Antibody mutations against a bacterial DUF2283 protein

The target was a small bacterial protein containing a DUF2283 domain. Its binding site spread across several strands, the loops beside them and a short helix, mixing hydrophobic and charged side chains.

Target sequence: MVNNKIYLKVSEDDPDVAYLYLPGHPGERKENIIKAQIRLYDIIKNYKGPDIYLDIDQKDNVIGIEILG

Starting antibody Fv: VH: EVQLVESGGDLVKPGGSLKLSCAASGFTRPTRGMSWVRQTPDKRLEWVATIDVLVGLMYYPDTVKGRFTISRDNAKNTLYLQMSSLKSEDTAMYYCTRDLHKENDSGEYESYWGQGTSVTVSS VL: NIMMTQSPSSLAVSAGEKVTMNCKSSQSLLNEYVGRDSLAWYQQKPGQSPKLLIYWASTRASGVPDRFTGSGSGTDFTLTISSVQTEDLAVYYCHQSFLSMSQTFGGGTKLEIK

Modelled complex:
């Protein structure tokens, strides 16, 4: 069942760490979901924010965002 | 300062089971992902498993899928590799690794590898 | 699955000489989102764990001497050591993660100092 809502999960162990589920995310504990993880430091010149990764699925959709505060 | 320390390597018979541990300490920035990489006696390096600690997504190559399970205890900051149905081809030094992002704000990358723990699968 | 092939498997040179070693991948390592090749080089000295030298094909990791240069693109990559030092005795591995959970290492190039 794919997720049709935006949902933020904040880490229980670290309030600065979170995962943003985007529409189309198939959920936890699945295989071969993520084709690529793209780090904002690698694509934005002089990036000055938290460390953020975009999770890209096999169809090139952004389905999740990893936030490492 | 920063350390990854593997343990649990042993001599086991084919078909046996073994659980490896990796204790992480001294890291100040959040961990995103951790992996096991093994080095066989002929010095080849082979990726074995990865876990993304944020959502618990786990990844394995076909060579170990169904036999190995990666897991992490966040409270103990410890990574595990549960191995079953061991084969002679699984004989290797097993390294624990952390994702490559550096312990600073620069966006640079750096490698973090433990010293390894030795697994021998032999009759 | 991405295959990585390194050549030569071993070589021996005198200190001060230039060394070139090659890595070929079975498919392009270009990360189209980043515009750079997802290719790394690792150095493993005797009795030690591998250490990152180069990432994004040509970016030197912190603390890596200037004599180490990574180059190439697409499927063909080169590590060059401009003036080999005795402490460079190691096996060198190319590596791709392709910013996915899957990883592949080349078979390694063993560098010996005569």
């Amino acid at each position: 069942m794919v997720n049709n809502k935006i949902y933020l999960k904040v880490s229980e162990d670290d309030p600065d760490v979170a995962y943003l589920y985007l529409p189309g995310h198939p959920g936890e504990r699945k295989e071969n979901i993520i084709k690529a993880q793209i780090r904002l430091y690698d694509i934005i010149k002089n990036y000055k924010g938290p460390d953020i990764y975009l999770d890209i699925d096999q169809k090139d959709n952004v389905i999740g965002i990893e936030i490492l505060g | 300062e920063v350390q990854l320390v593997e343990s649990g390597g042993d001599l086991v018979k084919p078909g046996g089971s073994l659980k490896l541990s990796c204790a992480a300490s001294g890291f100040t920035r959040p961990t995103r992902g951790m992996s096991w990489v093994r080095q066989t006696p002929d010095k080849r390096l082979e990726w074995v498993a990865t876990i993304d600690v944020l959502v618990g997504l786990m990844y394995y190559p076909d060579t170990v899928k169904g036999r190995f399970t990666i897991s992490r205890d966040n409270a103990k900051n410890t990574l595990y590799l549960q191995m079953s149905s061991l084969k002679s081809e699984d004989t290797a030094m097993y390294y624990c690794t952390r994702d490559l992002h550096k312990e600073n704000d620069s966006g640079e990358y750096e490698s973090y590898w433990g010293q390894g723990t030795s697994v021998t699968v032999s009759s | 699955n991405i295959m990585m092939t390194q050549s030569p498997s071993s070589l021996a040179v005198s200190a001060g000489e230039k060394v070139t070693m090659n890595c070929k991948s079975s498919q392009s390592l270009l990360n189209e989102y980043v515009g750079r090749d997802s290719l790394a080089w690792y150095q493993q000295k005797p009795g030690q764990s591998p250490k990152l030298l180069i990432y994004w094909a040509s970016t030197r990791a912190s603390g890596v001497p200037d004599r180490f240069t990574g180059s190439g693109s697409g499927t063909d990559f080169t590590l060059t050591i401009s003036s080999v030092q005795t402490e460079d005795l190691a096996v060198y591995y190319c590596h791709q993660s392709f910013l996915s959970m899957s990883q592949t290492f080349g078979g390694g190039t063993k560098l010996e100092i005569k």

Antibody residues are marked HC or LC for heavy or light chain and numbered sequentially along each; unmarked residues belong to the target. All structures and changes in binding came from computation, and none was checked by experiment. Each design was built on and compared with the working design, the best so far.

The first design changed HC aspartate 105 to tyrosine, HC glycine 107 to leucine and LC valine 34 to lysine. The HC pair had made backbone hydrogen bonds to Tyr41 and Arg39 respectively, while the valine lay against Asp42 and Ile43. The set was predicted to be deleterious. The antibody shifted and both bonds vanished, perhaps because the HC loop could not accommodate the bulkier residues.

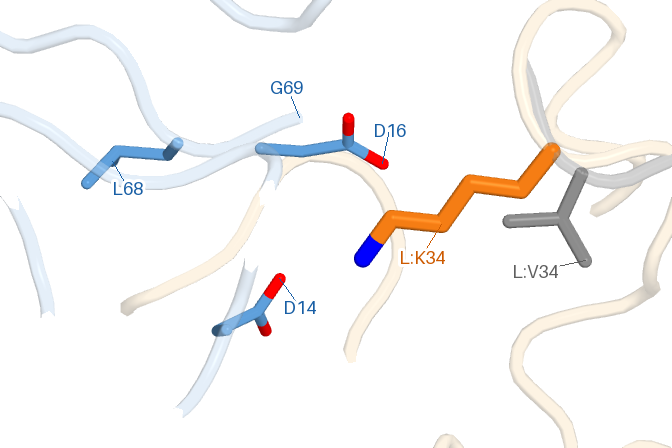
LC valine 34 to lysine near Leu68 and Gly69, with the old binder laid onto the new pose, the old side chain gray, the new one orange and target residues blue. Only one of the repeated predictions is pictured each time, with dashes for its possible hydrogen bonds; a bond that most other predictions lack is treated as absent in the text.

Next came HC tyrosine 109 to isoleucine, LC valine 34 to isoleucine and LC serine 100 to methionine. The tyrosine had rested on Arg39 and hydrogen-bonded to Asp42, the valine met the helix, and the serine grazed Lys35. The modelled interface deteriorated. LC Met100 gained packing and a backbone bond with Lys35, but HC Ile109 lost contact, which may have outweighed that gain.

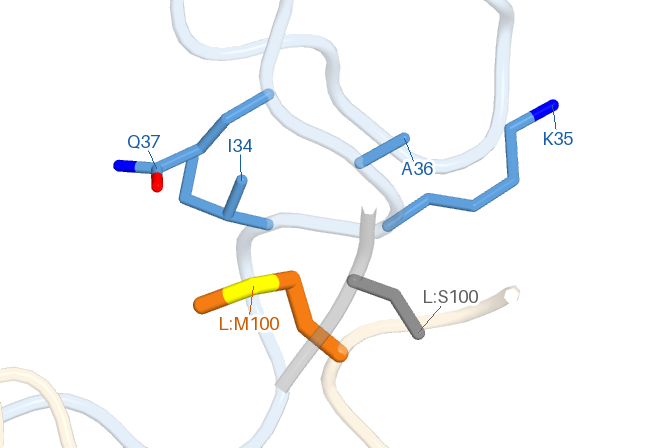
LC serine 100 to methionine beside Ile34, Lys35, Ala36 and Gln37.

HC tyrosine 109 to leucine, at the same Arg39 and Asp42 contact, was paired with LC leucine 99 to aspartate, which had brushed Lys35 through Gln37. These mutations were predicted to be deleterious. Neither new residue engaged well, and leucine had no hydroxyl to offer Asp42.

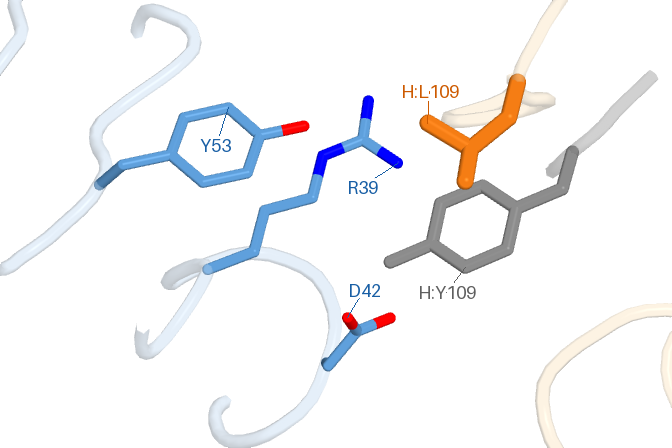
HC tyrosine 109 to leucine with Arg39, Asp42 and Tyr53.

Another design combined HC tyrosine 109 to leucine with HC leucine 57 to isoleucine, whose original side chain lay on Ile34. Again the modelled interface deteriorated. HC Ile57 added Ile33, but HC Leu109 made no lasting contact, suggesting that hydrophobicity alone could not replace the tyrosine.

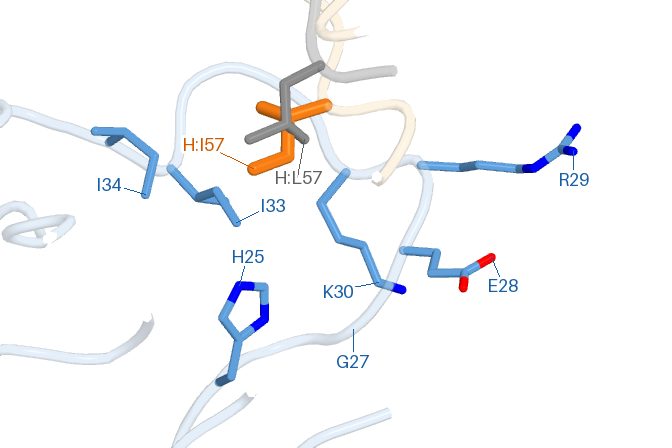
HC leucine 57 to isoleucine near Ile33 and Ile34.

HC arginine 29 to phenylalanine, HC arginine 32 to glycine and HC leucine 54 to isoleucine followed. HC Arg29 had skimmed Asp51 and Leu68; HC Arg32 had bonded to Gln37 and Glu66 and leaned on Tyr53 and Leu68; the leucine met Val17 and Glu66. The combination was predicted to be deleterious. HC Ile54 broadened its packing, but stripping both arginines from an acidic patch probably cost more.

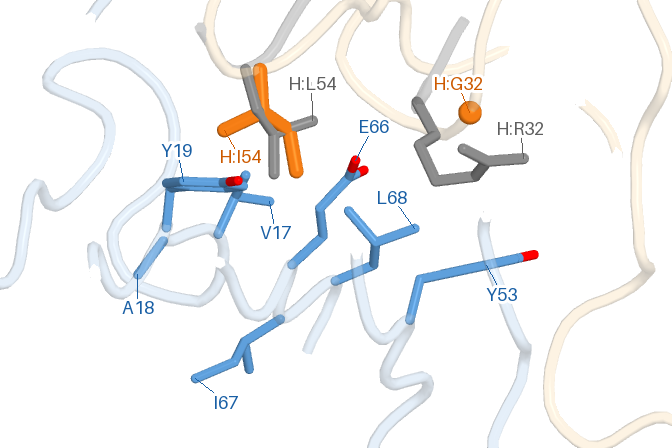
HC leucine 54 to isoleucine and HC arginine 32 to glycine among Val17, Tyr19, Glu66 and Leu68.

The next design carried HC histidine 101 to glutamine, LC asparagine 31 to leucine and LC phenylalanine 98 to glutamate. The histidine had packed against Arg39, the asparagine grazed Ile38, and the phenylalanine had no lasting contact. The modelled interface deteriorated. HC Gln101 only brushed Arg39 and LC Tyr33 lost Ile56 and Asp60, so both ring packing and loop shape may have suffered.

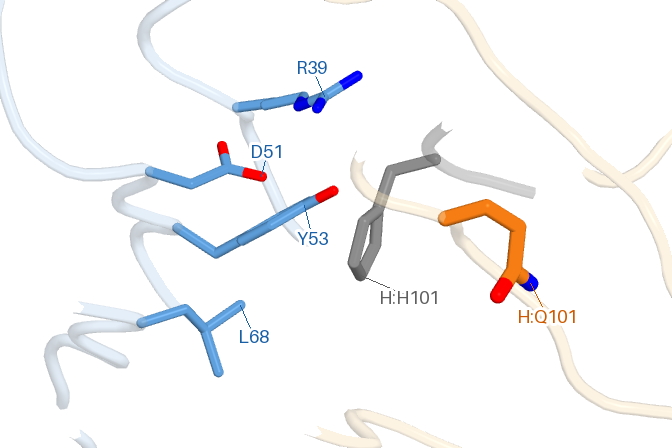
HC histidine 101 to glutamine with Arg39 and Tyr53.

HC glycine 107 to alanine and HC glutamate 108 to arginine altered residues that had bonded to and grazed Arg39, respectively, while LC valine 34 to glutamate altered the contact with Asp42 and Ile43. This was predicted to be strongly deleterious. No reliable binding arrangement emerged, so like-charge repulsion at Arg39 and Asp42 remained only a guess.

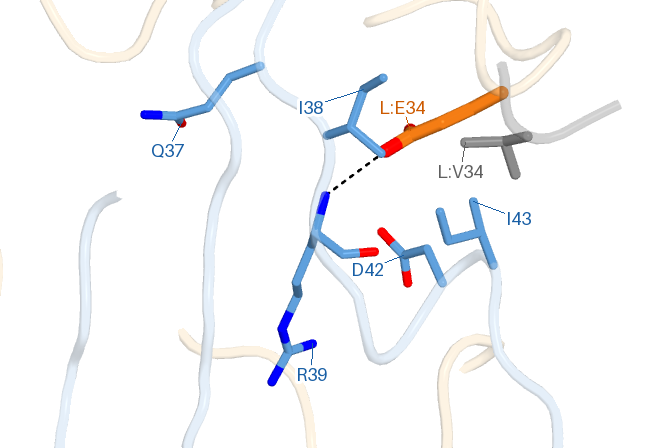
LC valine 34 to glutamate with Asp42 and Ile43.

Then came HC valine 55 to isoleucine, LC leucine 99 to tyrosine and LC serine 100 to valine. The original valine had sat against Tyr19 and Tyr21, and both LC residues only brushed the strand around Lys35. The modelled interface improved, and all three mutations entered the working design. HC Ile55 kept both tyrosines, reached Glu28 and bonded backbone to backbone with Arg29. LC Tyr99 packed against Lys35, while LC Val100 covered Lys35 through Gln37 and paired with the Lys35 backbone. Valine favors extended backbones, which may have suited this strand, although no mutation was tested alone.

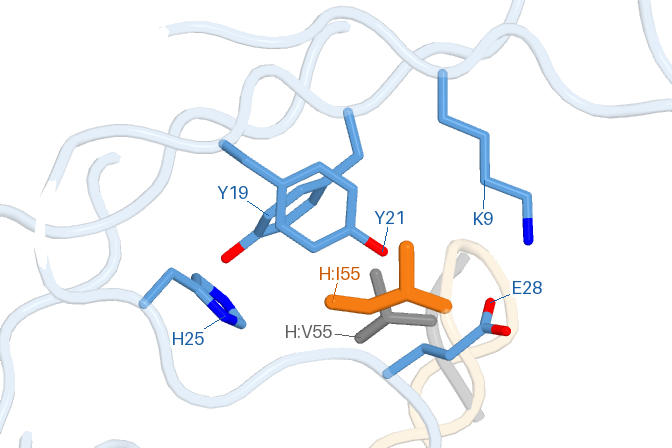
HC valine 55 to isoleucine beside Tyr19, Tyr21 and Glu28.

HC serine 106 to aspartate changed a light contact with Tyr41, and LC arginine 36 to isoleucine changed a salt-bridge partner of Asp42. The pair was predicted to be strongly deleterious. HC Asp106 gained a backbone bond to Tyr41, but LC Ile36 merely rested against Asp42, plausibly leaving its charge poorly compensated.

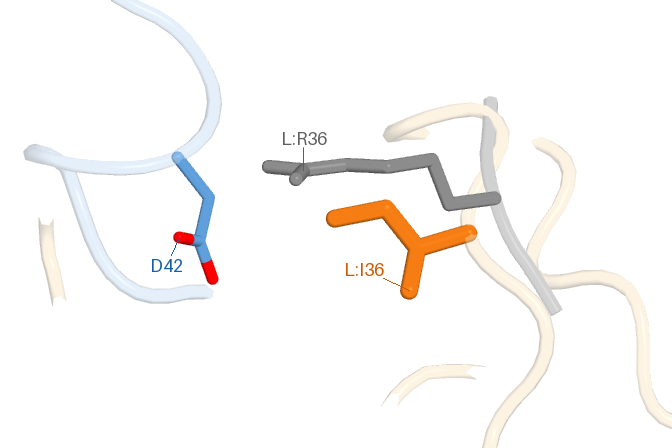
LC arginine 36 to isoleucine beside Asp42.

HC threonine 31 to lysine, at a position without lasting contact, accompanied HC tyrosine 59 to alanine, whose ring had lain on Asn32 and Ile34. These were predicted to be beneficial, and both joined the working design. HC Lys31 reached Val17, HC Val53 met Leu68, and HC Leu54 moved onto Lys9 and Ser11, although HC Arg32 lost its bonds to Gln37 and Glu66. Removing the ring may have let the loop settle differently, but the lysine could equally have been responsible.

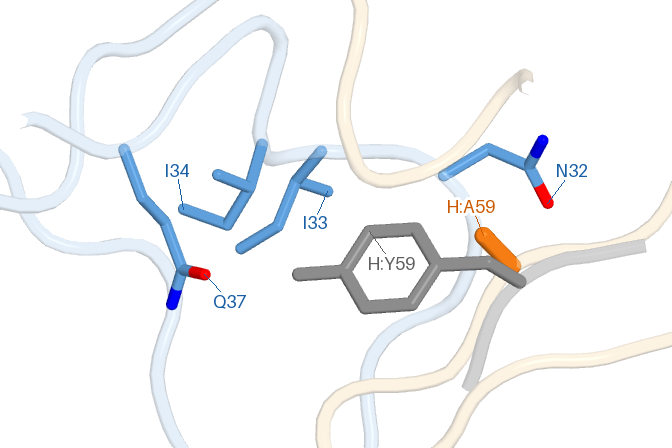
HC tyrosine 59 to alanine near Asn32 and Ile34.

The following design made HC asparagine 104 to lysine and LC methionine 101 to glycine. The asparagine had no steady partner; the methionine lay on Ile34. The modelled interface deteriorated sharply. HC Lys104 reached Tyr41, but the glycine left Ile34, and the new HC Val53 and HC Leu54 contacts disappeared. Lost packing may have contributed.

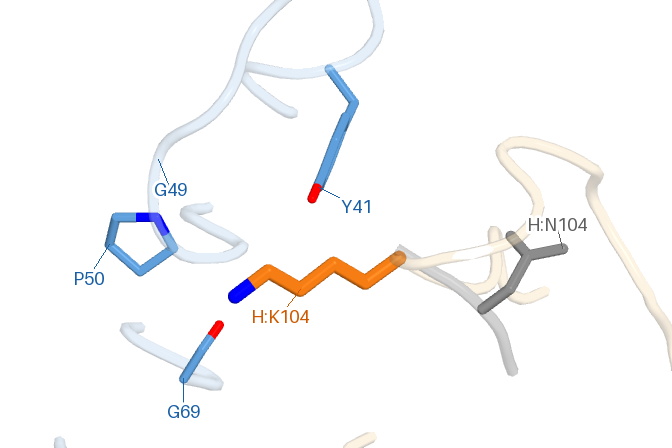
HC asparagine 104 to lysine near Tyr41 and Gly69.

HC aspartate 52 to asparagine, HC leucine 57 to glutamine and HC tyrosine 109 to leucine came together. The aspartate had sat near the like-charged Glu66, the leucine nestled among His25, Glu28, Lys30, Ile33 and Ile34, and the tyrosine held Arg39 and Asp42. The prediction was strongly deleterious. HC Gln57 only skimmed its niche and HC Leu109 disengaged, probably overwhelming any relief of repulsion.

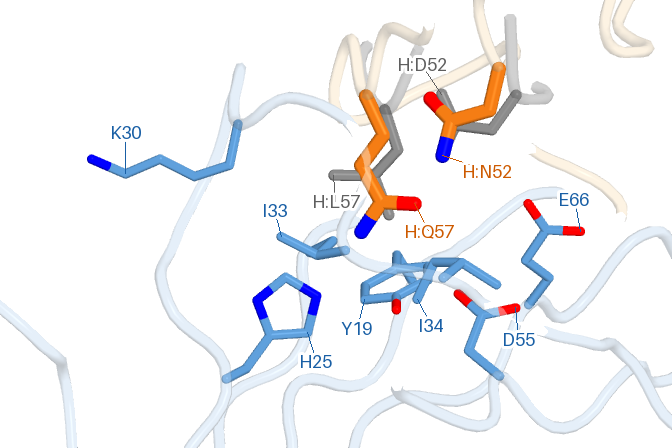
HC leucine 57 to glutamine and HC aspartate 52 to asparagine with His25, Lys30, Ile33 and Glu66.

HC aspartate 52 to asparagine, beside Glu66, was next paired with HC leucine 54 to alanine, which had covered Lys9, Ser11, Ala18 and Tyr19. The modelled interface deteriorated. Both new residues touched Glu66, but alanine kept only Tyr19 of the old patch and was probably too short to fill it.

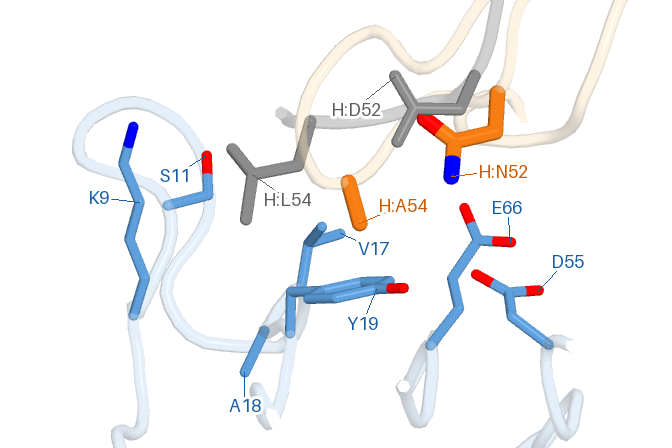
HC leucine 54 to alanine and HC aspartate 52 to asparagine near Lys9, Ser11, Tyr19 and Glu66.

HC asparagine 104 to lysine returned with LC glutamine 103 to serine; neither original residue had steadily touched the target. The design was predicted to be strongly deleterious. HC Lys104 bonded to Arg39 and Gly69, but the antibody shifted and HC Leu54 left Lys9 and Ser11. The new bonds apparently did not repay the lost fit.

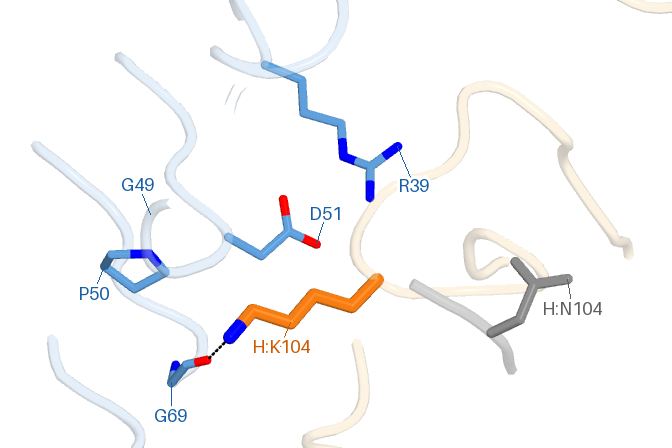
HC asparagine 104 to lysine near Arg39 and Gly69, with the old binder laid onto the new pose.

HC aspartate 52 to asparagine and HC leucine 54 to alanine, at Glu66 and the Lys9 patch, were retried with HC glutamate 110 to lysine, a position without lasting contact. The modelled interface deteriorated here too. HC Asn52 hydrogen-bonded to Glu66, but HC Lys110 found no partner, and the small alanine again seemed a likely weakness.

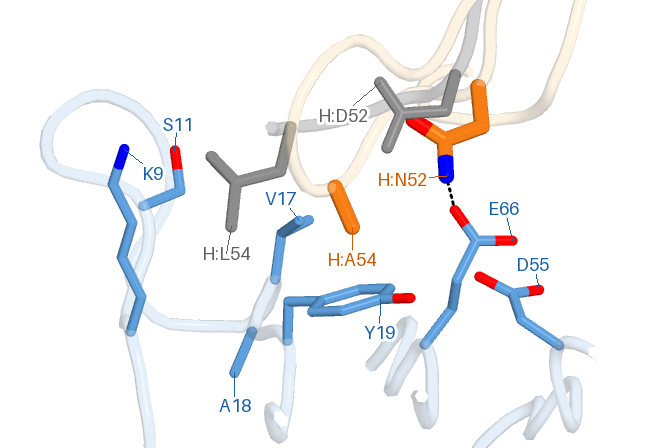
HC leucine 54 to alanine and HC aspartate 52 to asparagine with Ala18, Tyr19 and Glu66.

HC leucine 54 to glutamine, on that same patch, was combined with HC serine 106 to phenylalanine, which had grazed Tyr41. This was predicted to be strongly deleterious. The phenylalanine added little, while HC Gln54 moved to Val17 and Leu68, hydrophobic neighbors that probably suited its amide poorly.

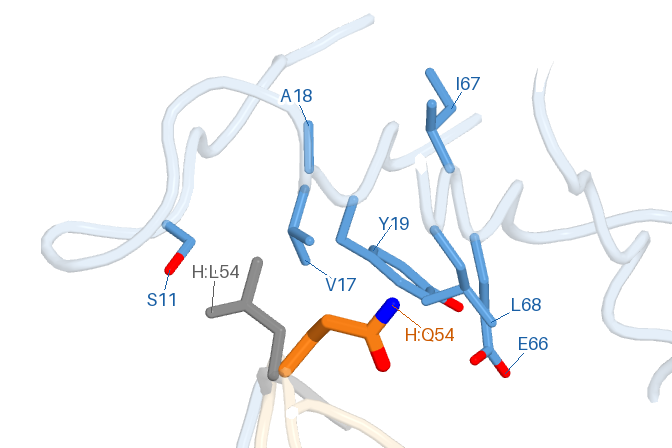
HC leucine 54 to glutamine near Val17, Tyr19 and Leu68.

Another design united HC aspartate 52 to asparagine near Glu66, HC asparagine 104 to lysine without a prior partner, and HC tyrosine 109 to leucine at Arg39 and Asp42. The modelled interface deteriorated markedly. HC Asn52 bonded to Glu66, but the other two made no lasting contact, and HC His101 and HC Gly107 lost hydrogen bonds, suggesting a loosened loop.

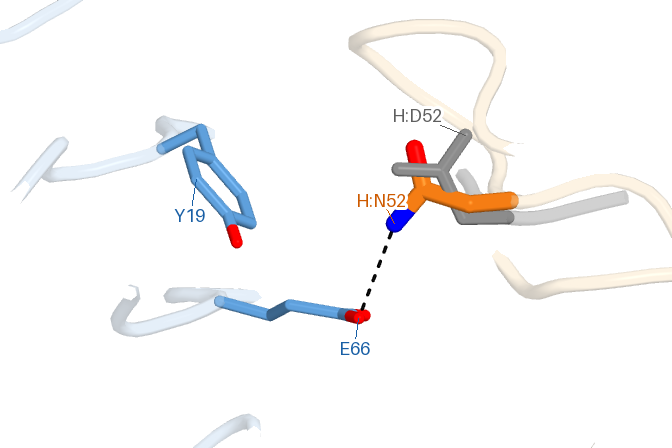
HC aspartate 52 to asparagine with Tyr19 and Glu66.

HC isoleucine 55 to proline was tried with LC tyrosine 99 to histidine. The isoleucine had touched Tyr19 and Tyr21 and bonded to the Arg29 backbone; the tyrosine lay on Lys35. The mutations were predicted to be strongly deleterious. Both kept that packing, but the backbone bond disappeared, possibly because proline restricts the backbone and lacks an amide hydrogen.

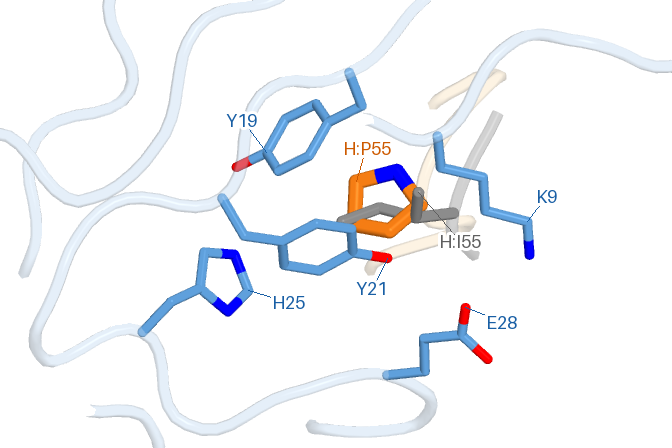
HC isoleucine 55 to proline beside Tyr19 and Tyr21.

The best design overall therefore carried HC Lys31, HC Ile55, HC Ala59, LC Tyr99 and LC Val100. It was predicted to bind far better than the start, with a confidently modelled interface.

Final sequence: VH: EVQLVESGGDLVKPGGSLKLSCAASGFTRPKRGMSWVRQTPDKRLEWVATIDVLIGLMAYPDTVKGRFTISRDNAKNTLYLQMSSLKSEDTAMYYCTRDLHKENDSGEYESYWGQGTSVTVSS VL: NIMMTQSPSSLAVSAGEKVTMNCKSSQSLLNEYVGRDSLAWYQQKPGQSPKLLIYWASTRASGVPDRFTGSGSGTDFTLTISSVQTEDLAVYYCHQSFYVMSQTFGGGTKLEIK

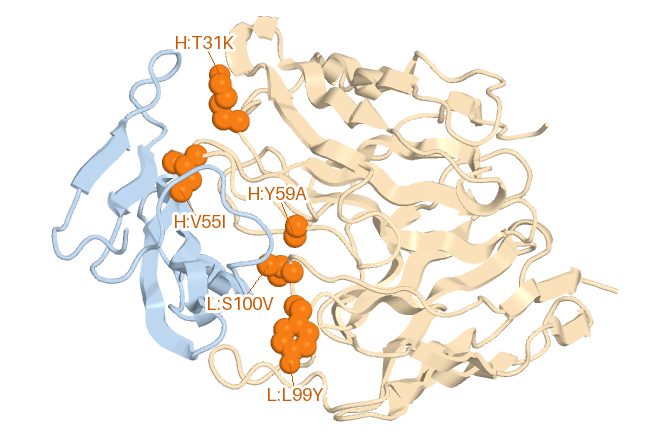
The final complex, with the target pale blue, the binder pale orange and side chains differing from the start as orange spheres.

The predictions favored hydrophobic side chains against the target's strands and loop: HC Leu54 across Lys9 to Tyr19, HC Ile55 on Tyr19 and Tyr21, and HC Leu57 and LC Met101 on Ile34. They also favored backbone pairing with the stretch from Arg29 to Lys35, supplied by HC Ile55, HC Met58, HC Tyr60 and LC Val100, with LC Tyr99 alongside. Around Arg39 and Asp42, they favored keeping the ring and hydroxyl of HC Tyr109, the small HC Gly107 and the positive LC Arg36, while HC Arg32 served Asp51 and Leu68.

They disfavored shrinking those hydrophobic residues or making them polar, proline at HC 55, a charge at LC 34 and lysine at HC 104. Neutralizing HC Asp52 never rescued a design. Because mutations always came in groups, each of these preferences remained an inference.